The binder, a nanobody, covers a largely helical surface of the CATRA-Associated Small Protein domain-containing protein from Lentzea. This surface is rich in acidic side chains, interspersed with basic residues and a few nonpolar ones, including a tryptophan. All structures and binding outcomes described here come from computation, not from measurement.

Target sequence: MVTIDPELVRDVAEKIQWFVDGRRTPNVWQRFDSALTAVGAAHGANDAAAMEQVLYELELLSRRVAEKQGQESAEEPPPKVRDRANELVHTLLPDDEQDE

Starting binder sequence: EVQLVESGGGLVEAGGSLRLSCVASGLIFGILRMAWFRQVPGQEREFVSHIRLFGTTTYYADSVKGRFTISRDNAKNAMYLQMNELKPDDTAVYYCAARSQSYRDYGNPEYYEFWGQGTQVTVSS

Structure prediction before any mutation:
Amino acid sequence: MVTIDPELVRDVAEKIQWFVDGRRTPNVWQRFDSALTAVGAAHGANDAAAMEQVLYELELLSRRVAEKQGQESAEEPPPKVRDRANELVHTLLPDDEQDE
Amino acid sequence: EVQLVESGGGLVEAGGSLRLSCVASGLIFGILRMAWFRQVPGQEREFVSHIRLFGTTTYYADSVKGRFTISRDNAKNAMYLQMNELKPDDTAVYYCAARSQSYRDYGNPEYYEFWGQGTQVTVSS
């Protein structure tokens, strides 16, 4: 069985970490949370094309966020979003295979 | 809207060291994947090194592994290439390059959106 390219998975995990390391508007957190759902679905289905698509969307969103740094109403990640993001990154890491 | 400016090139004797810097303008440095390429006249650009967003994951061409170290400082919008044990074969124009998209072929110059004008490194024997 062919798995999703580990480099693609790392790219997605790094982008997720980038979002949660900063303050974003509630609208950005809402879009990010939807993207987390899409990442989980693509990973669970072993769907590389879907993973590429959600990475592309996350990259576009992050570019918009970065271009607007310093905007008012930015907030830390909502706790539920942070928890979902952290859990997903743990699932995605290439070294999550269990030796025991 | 992103502009990359390299510095730190020069003439150095074989076995010596140089540190290249690349400073980026604009607001999006923190989402940029960055790379160094080099080019000898009459040849295509050659991949040297690549660094991911957080600076903890790095890639190197075989010809420079163990001698060159890429790093970045996101607070200063800067990327660096520490070049040790320089050889005449390292003589080239070194280019800073950046991309916002995460294509896995990090050694293909076609995937880089932004380029500096280059800095000359000359290694004498």

Residues are numbered sequentially along each chain, not by an antibody convention. Each round makes one edit to the running best, initially the starting binder, and is judged against it.

Round 1 changes L to I at position 53 in CDR2, and predicted binding is improved. The leucine only grazes target E14 and K15, whereas the isoleucine rests against target W18, although binder Q101 loses contact with target Y56. The indole ring is probably a better partner for an aliphatic side chain than the charged residues are. I53 is carried forward.

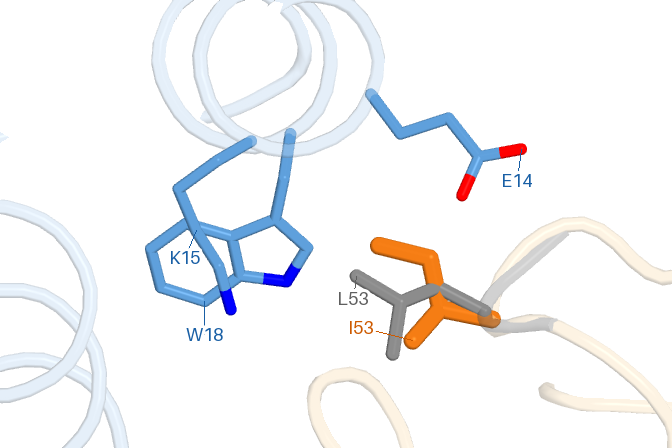
L to I at position 53 near target E14, K15 and W18, with the old side chain gray, the new one orange and target residues blue. Dashes in these pictures mark polar contacts in a single prediction; the description keeps to bonds found in a majority of the models.

Round 2, I to Y at position 28 in CDR1, is computed to be unfavorable. The isoleucine lies against target A66 and E67, but the tyrosine only brushes A66, and the salt bridge from binder E113 to target R63 disappears. The site appears to suit a compact side chain better than a large ring.

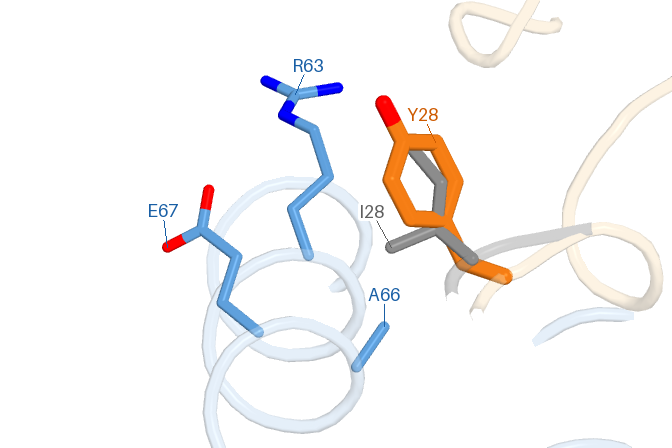
I to Y at position 28, with target R63, A66 and E67.

In round 3, F to V at position 54 in CDR2 makes predicted binding much weaker. The phenylalanine spans target E14, Q17 and W18, while the valine retains only E14. Valine is likely too short to replace the ring's contact with the tryptophan.

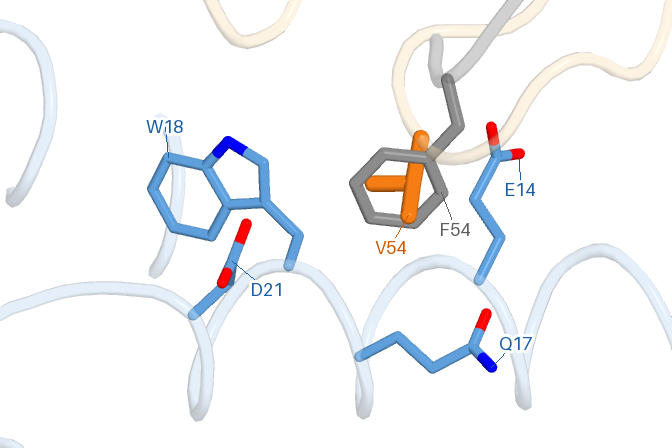
F to V at position 54, with target E14, Q17, W18 and D21.

Round 4 changes R to Y at position 104 in CDR3, leaving predicted binding essentially unchanged. The arginine forms a salt bridge with target E52, and the tyrosine makes no consistent contact, so this bridge seems to contribute little. The running best keeps R104.

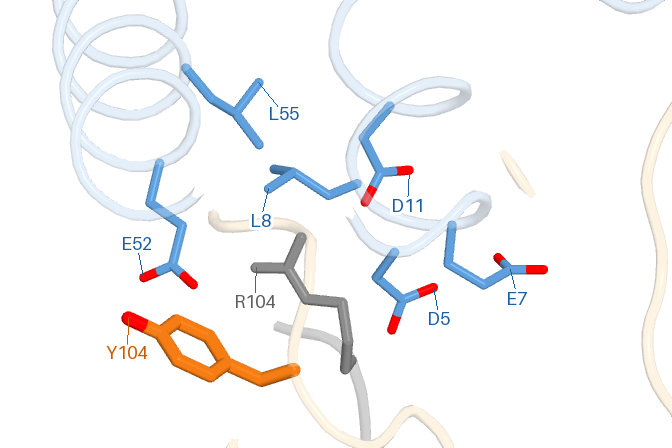
R to Y at position 104, with target D5, E7, L8, D11, E52 and L55.

With L to Y at position 27 in CDR1, round 5 is expected to reduce affinity. The leucine lightly touches target A66, E67 and Q69, and the tyrosine has no stable partner. Even this light contact may be useful.

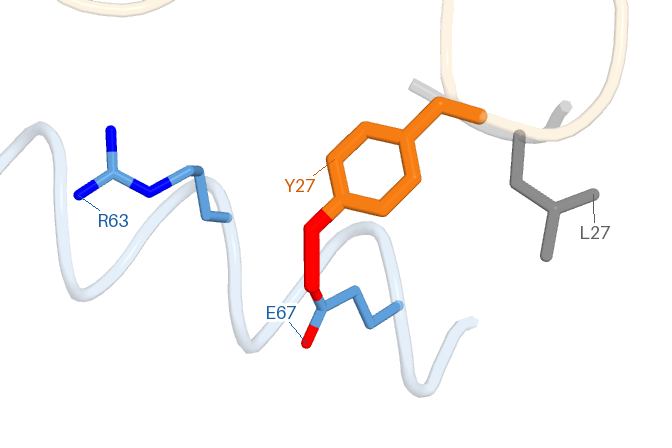
L to Y at position 27, with target R63 and E67 and the old binder overlaid on the new pose.

Round 6 tests L to F at position 27, and predicted binding is weaker. The phenylalanine sits against target R63 and E67, but binder I28 loses E67 and binder I31 loses target S62. The ring may make its contacts at its neighbors' expense.

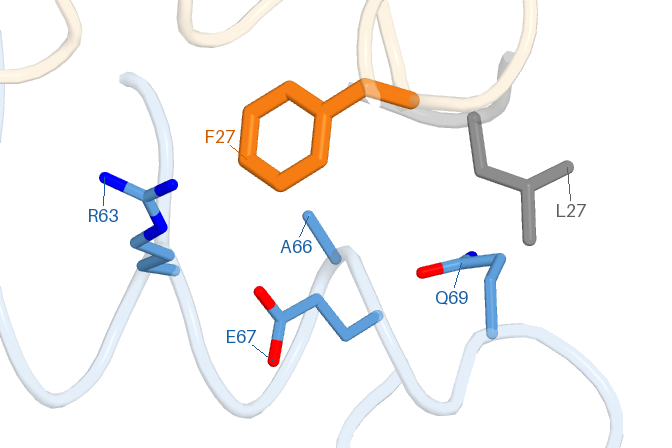
L to F at position 27, with target R63, A66, E67 and Q69.

In round 7, R to A at position 52 in CDR2 reduces predicted binding. The arginine forms salt bridges with target E7, D11 and E14 and lies against E14 and R10, despite sharing the latter's charge. Alanine keeps only a faint contact with E14, and binder S100 loses its hydrogen bond to target R63. The loss of charge pairing with this acidic cluster is the likely cause.

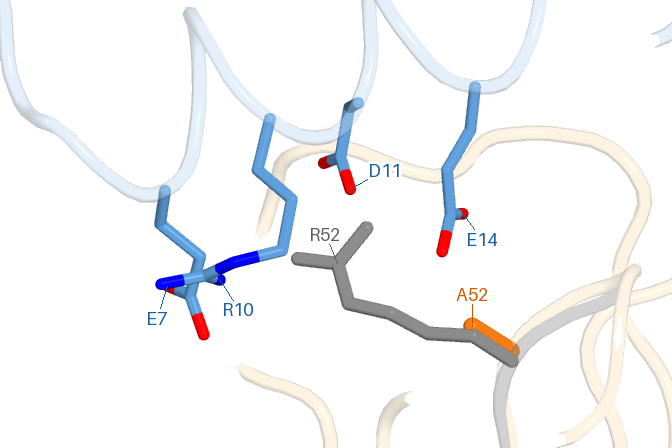
R to A at position 52, with target E7, R10, D11 and E14.

Round 8, G to P at position 30 in CDR1, is computed to be strongly unfavorable. The glycine just reaches target W18, and with proline the complex cannot be modelled reliably. Proline restricts the backbone and lacks an amide hydrogen, so it may disturb the loop's shape.

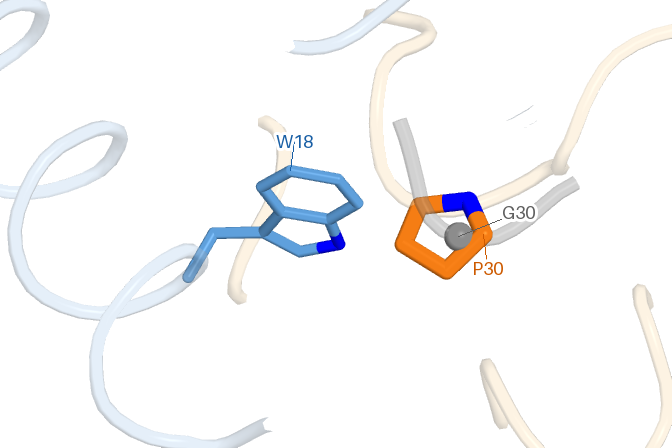
G to P at position 30, with target W18.

Round 9 changes R to G at position 52, and predicted binding is greatly reduced. Like alanine, glycine gives up the salt bridges and only skims target E14. Elsewhere, binder R33 pairs with target E59 but approaches the positively charged K15, and binder T57 meets target R10. These shifts do not compensate, and added backbone flexibility may compound the loss.

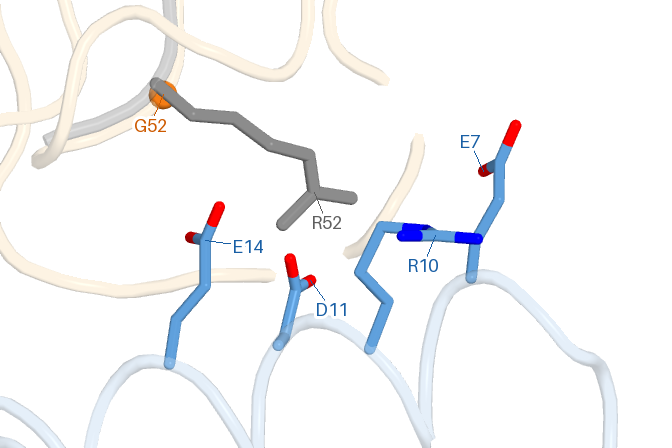
R to G at position 52, with target E7, R10, D11 and E14.

In round 10, I to G at position 31 in CDR1 is expected to reduce affinity sharply. The isoleucine contacts target W18, S62 and R63, bridging separate helices, whereas glycine offers only a backbone hydrogen bond to target K15. Binder L27, I28 and G30 make new contacts, but I28 no longer rests against target A66 and E67, nor binder R52 against target E14. The nonpolar bulk of I31 probably seats the loop.

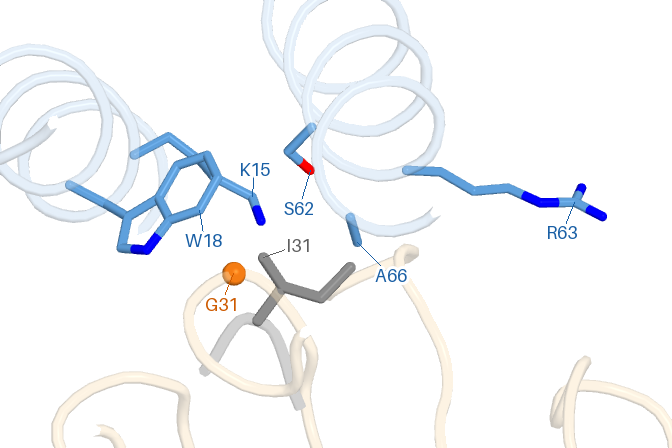
I to G at position 31, with target K15, W18, S62, R63 and A66.

Round 11 changes R to Y at position 52, and predicted binding is much weaker. No dependable binding arrangement emerges, so there are no new contacts to compare. Bulk evidently does not substitute for arginine's charge and flexible reach.

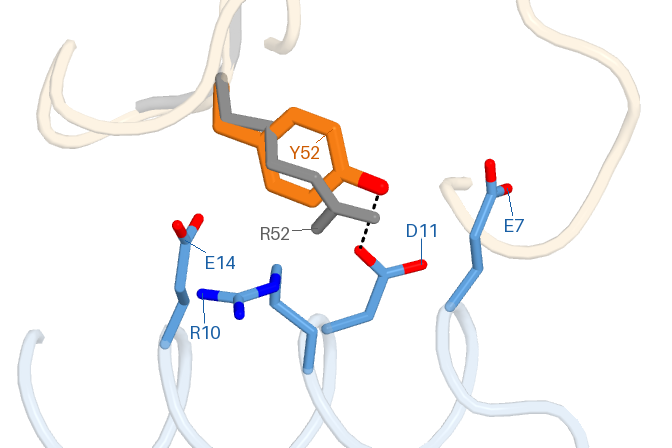
R to Y at position 52, with target E7, R10, D11 and E14.

For round 12, L to I at position 27, predicted binding is reduced. The isoleucine settles against target E67, replacing the leucine's light contacts with A66, E67 and Q69. The contacts do not explain the decline, and ring size alone cannot account for the results at this position.

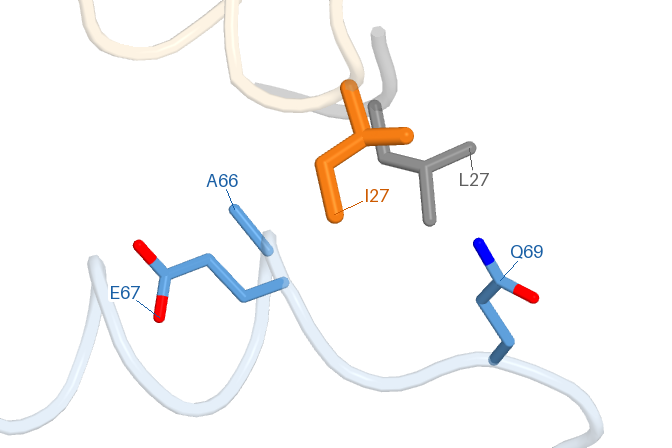
L to I at position 27, with target A66, E67 and Q69.

In round 13, G to N at position 30 leaves predicted binding about the same. Unlike the glycine, the asparagine lies closely against target W18 and hydrogen bonds to it through both backbone and side chain. The position tolerates a side chain, but these contacts bring no evident gain. G30 stays.

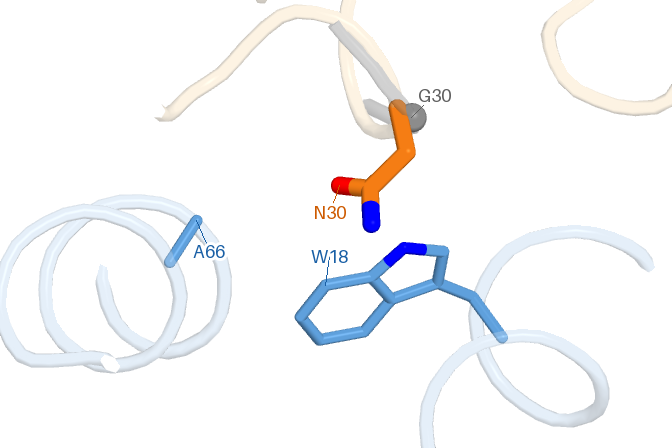
G to N at position 30, with target W18 and A66.

Round 14, R to Q at position 33 in CDR1, is expected to enhance affinity. A salt bridge to target D11 becomes a hydrogen bond to the same residue, which alone does not explain the gain. One possibility is that a neutral amide is easier to accommodate, since binder R52 already pairs with D11. Q33 joins I53 in the running best.

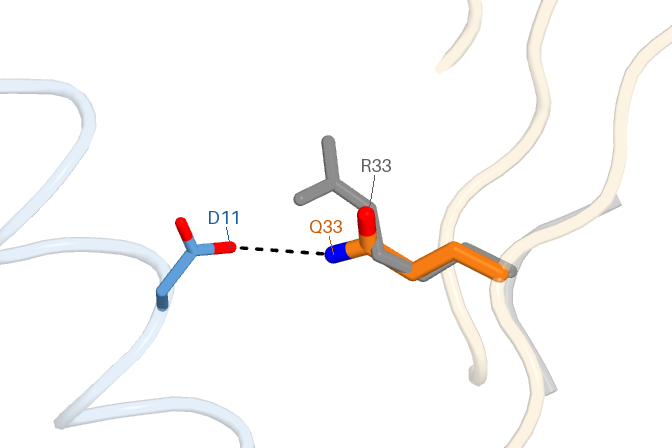
R to Q at position 33, with target D11.

Round 15 changes Y to R at position 59 in CDR2, and predicted binding is stronger. A hydrogen bond to target E7 becomes a salt bridge, although the arginine also lies near the like charge of target R10. Binder R52 gains a hydrogen bond to the E7 backbone and loses its salt bridge to target E14, which now hydrogen bonds to binder T57. Binder I53 loses contact with E14, and binder Y103 its hydrogen bond to target D5. Firmer engagement of E7 plausibly outweighs these costs. R59 is carried forward.

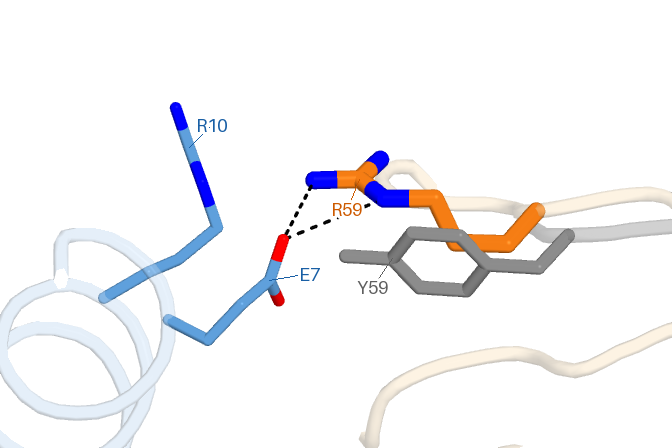
Y to R at position 59, with target E7 and R10.

In round 16, S to L at position 102 in CDR3 is computed to be highly unfavorable. The serine sits against target D11 and hydrogen bonds to target E59 through its backbone and hydroxyl. With leucine, the binder's placement becomes uncertain. A larger nonpolar group probably fits poorly between these carboxylates.

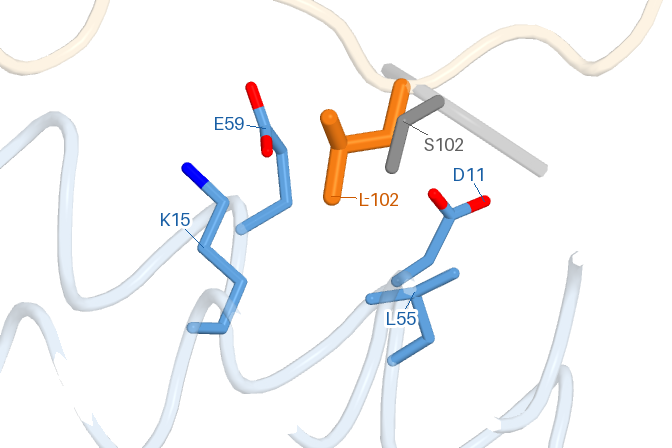
S to L at position 102, with target D11, K15, L55 and E59.

Round 17 changes R to N at position 52, and predicted binding is greatly reduced. The asparagine contacts and hydrogen bonds to target E14, but the salt bridges to target E7 and D11 are gone. A new contact between binder Y103 and target L8 does not offset this. As with the other replacements, the missing positive charge is the likely reason.

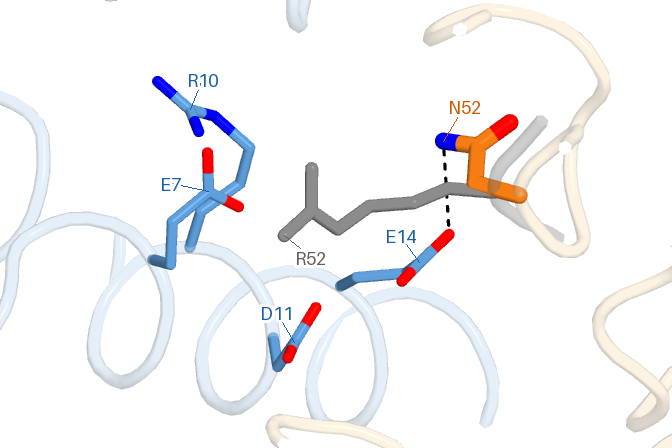
R to N at position 52, with target E7, R10, D11 and E14.

The best design overall is that of round 15, combining L to I at position 53, R to Q at position 33 and Y to R at position 59. Its predicted binding is much stronger than the starting binder's, and its interface is modelled with confidence.

Final binder sequence: EVQLVESGGGLVEAGGSLRLSCVASGLIFGILQMAWFRQVPGQEREFVSHIRIFGTTTRYADSVKGRFTISRDNAKNAMYLQMNELKPDDTAVYYCAARSQSYRDYGNPEYYEFWGQGTQVTVSS

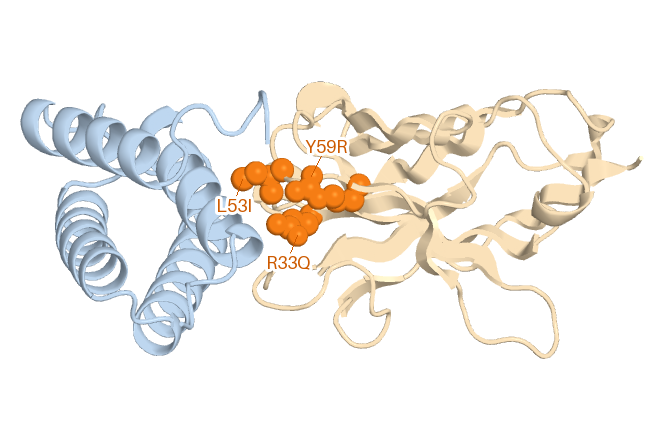
The final complex, with the target pale blue, the binder pale orange and the side chains that differ from the start as orange spheres.

Against this target, the predictions favor nonpolar contact around its W18, supplied by binder I31, I53 and the aromatic F54. Near target A66, E67 and Q69, they favor leucine at binder position 27 and isoleucine at 28. At the acidic patch, they favor arginine at binder position 52 for target E7 and D11, arginine at 59 for E7, and neutral glutamine at 33 for D11, so positive charge helps only where it is well placed. The small, polar binder S102 suits target E59, while the edits at binder positions 30 (asparagine) and 104 (tyrosine) make little difference. The predictions disfavor replacing binder R52, shrinking I31 or F54, and introducing aromatic rings at 27 or 28, proline at 30 or leucine at 102.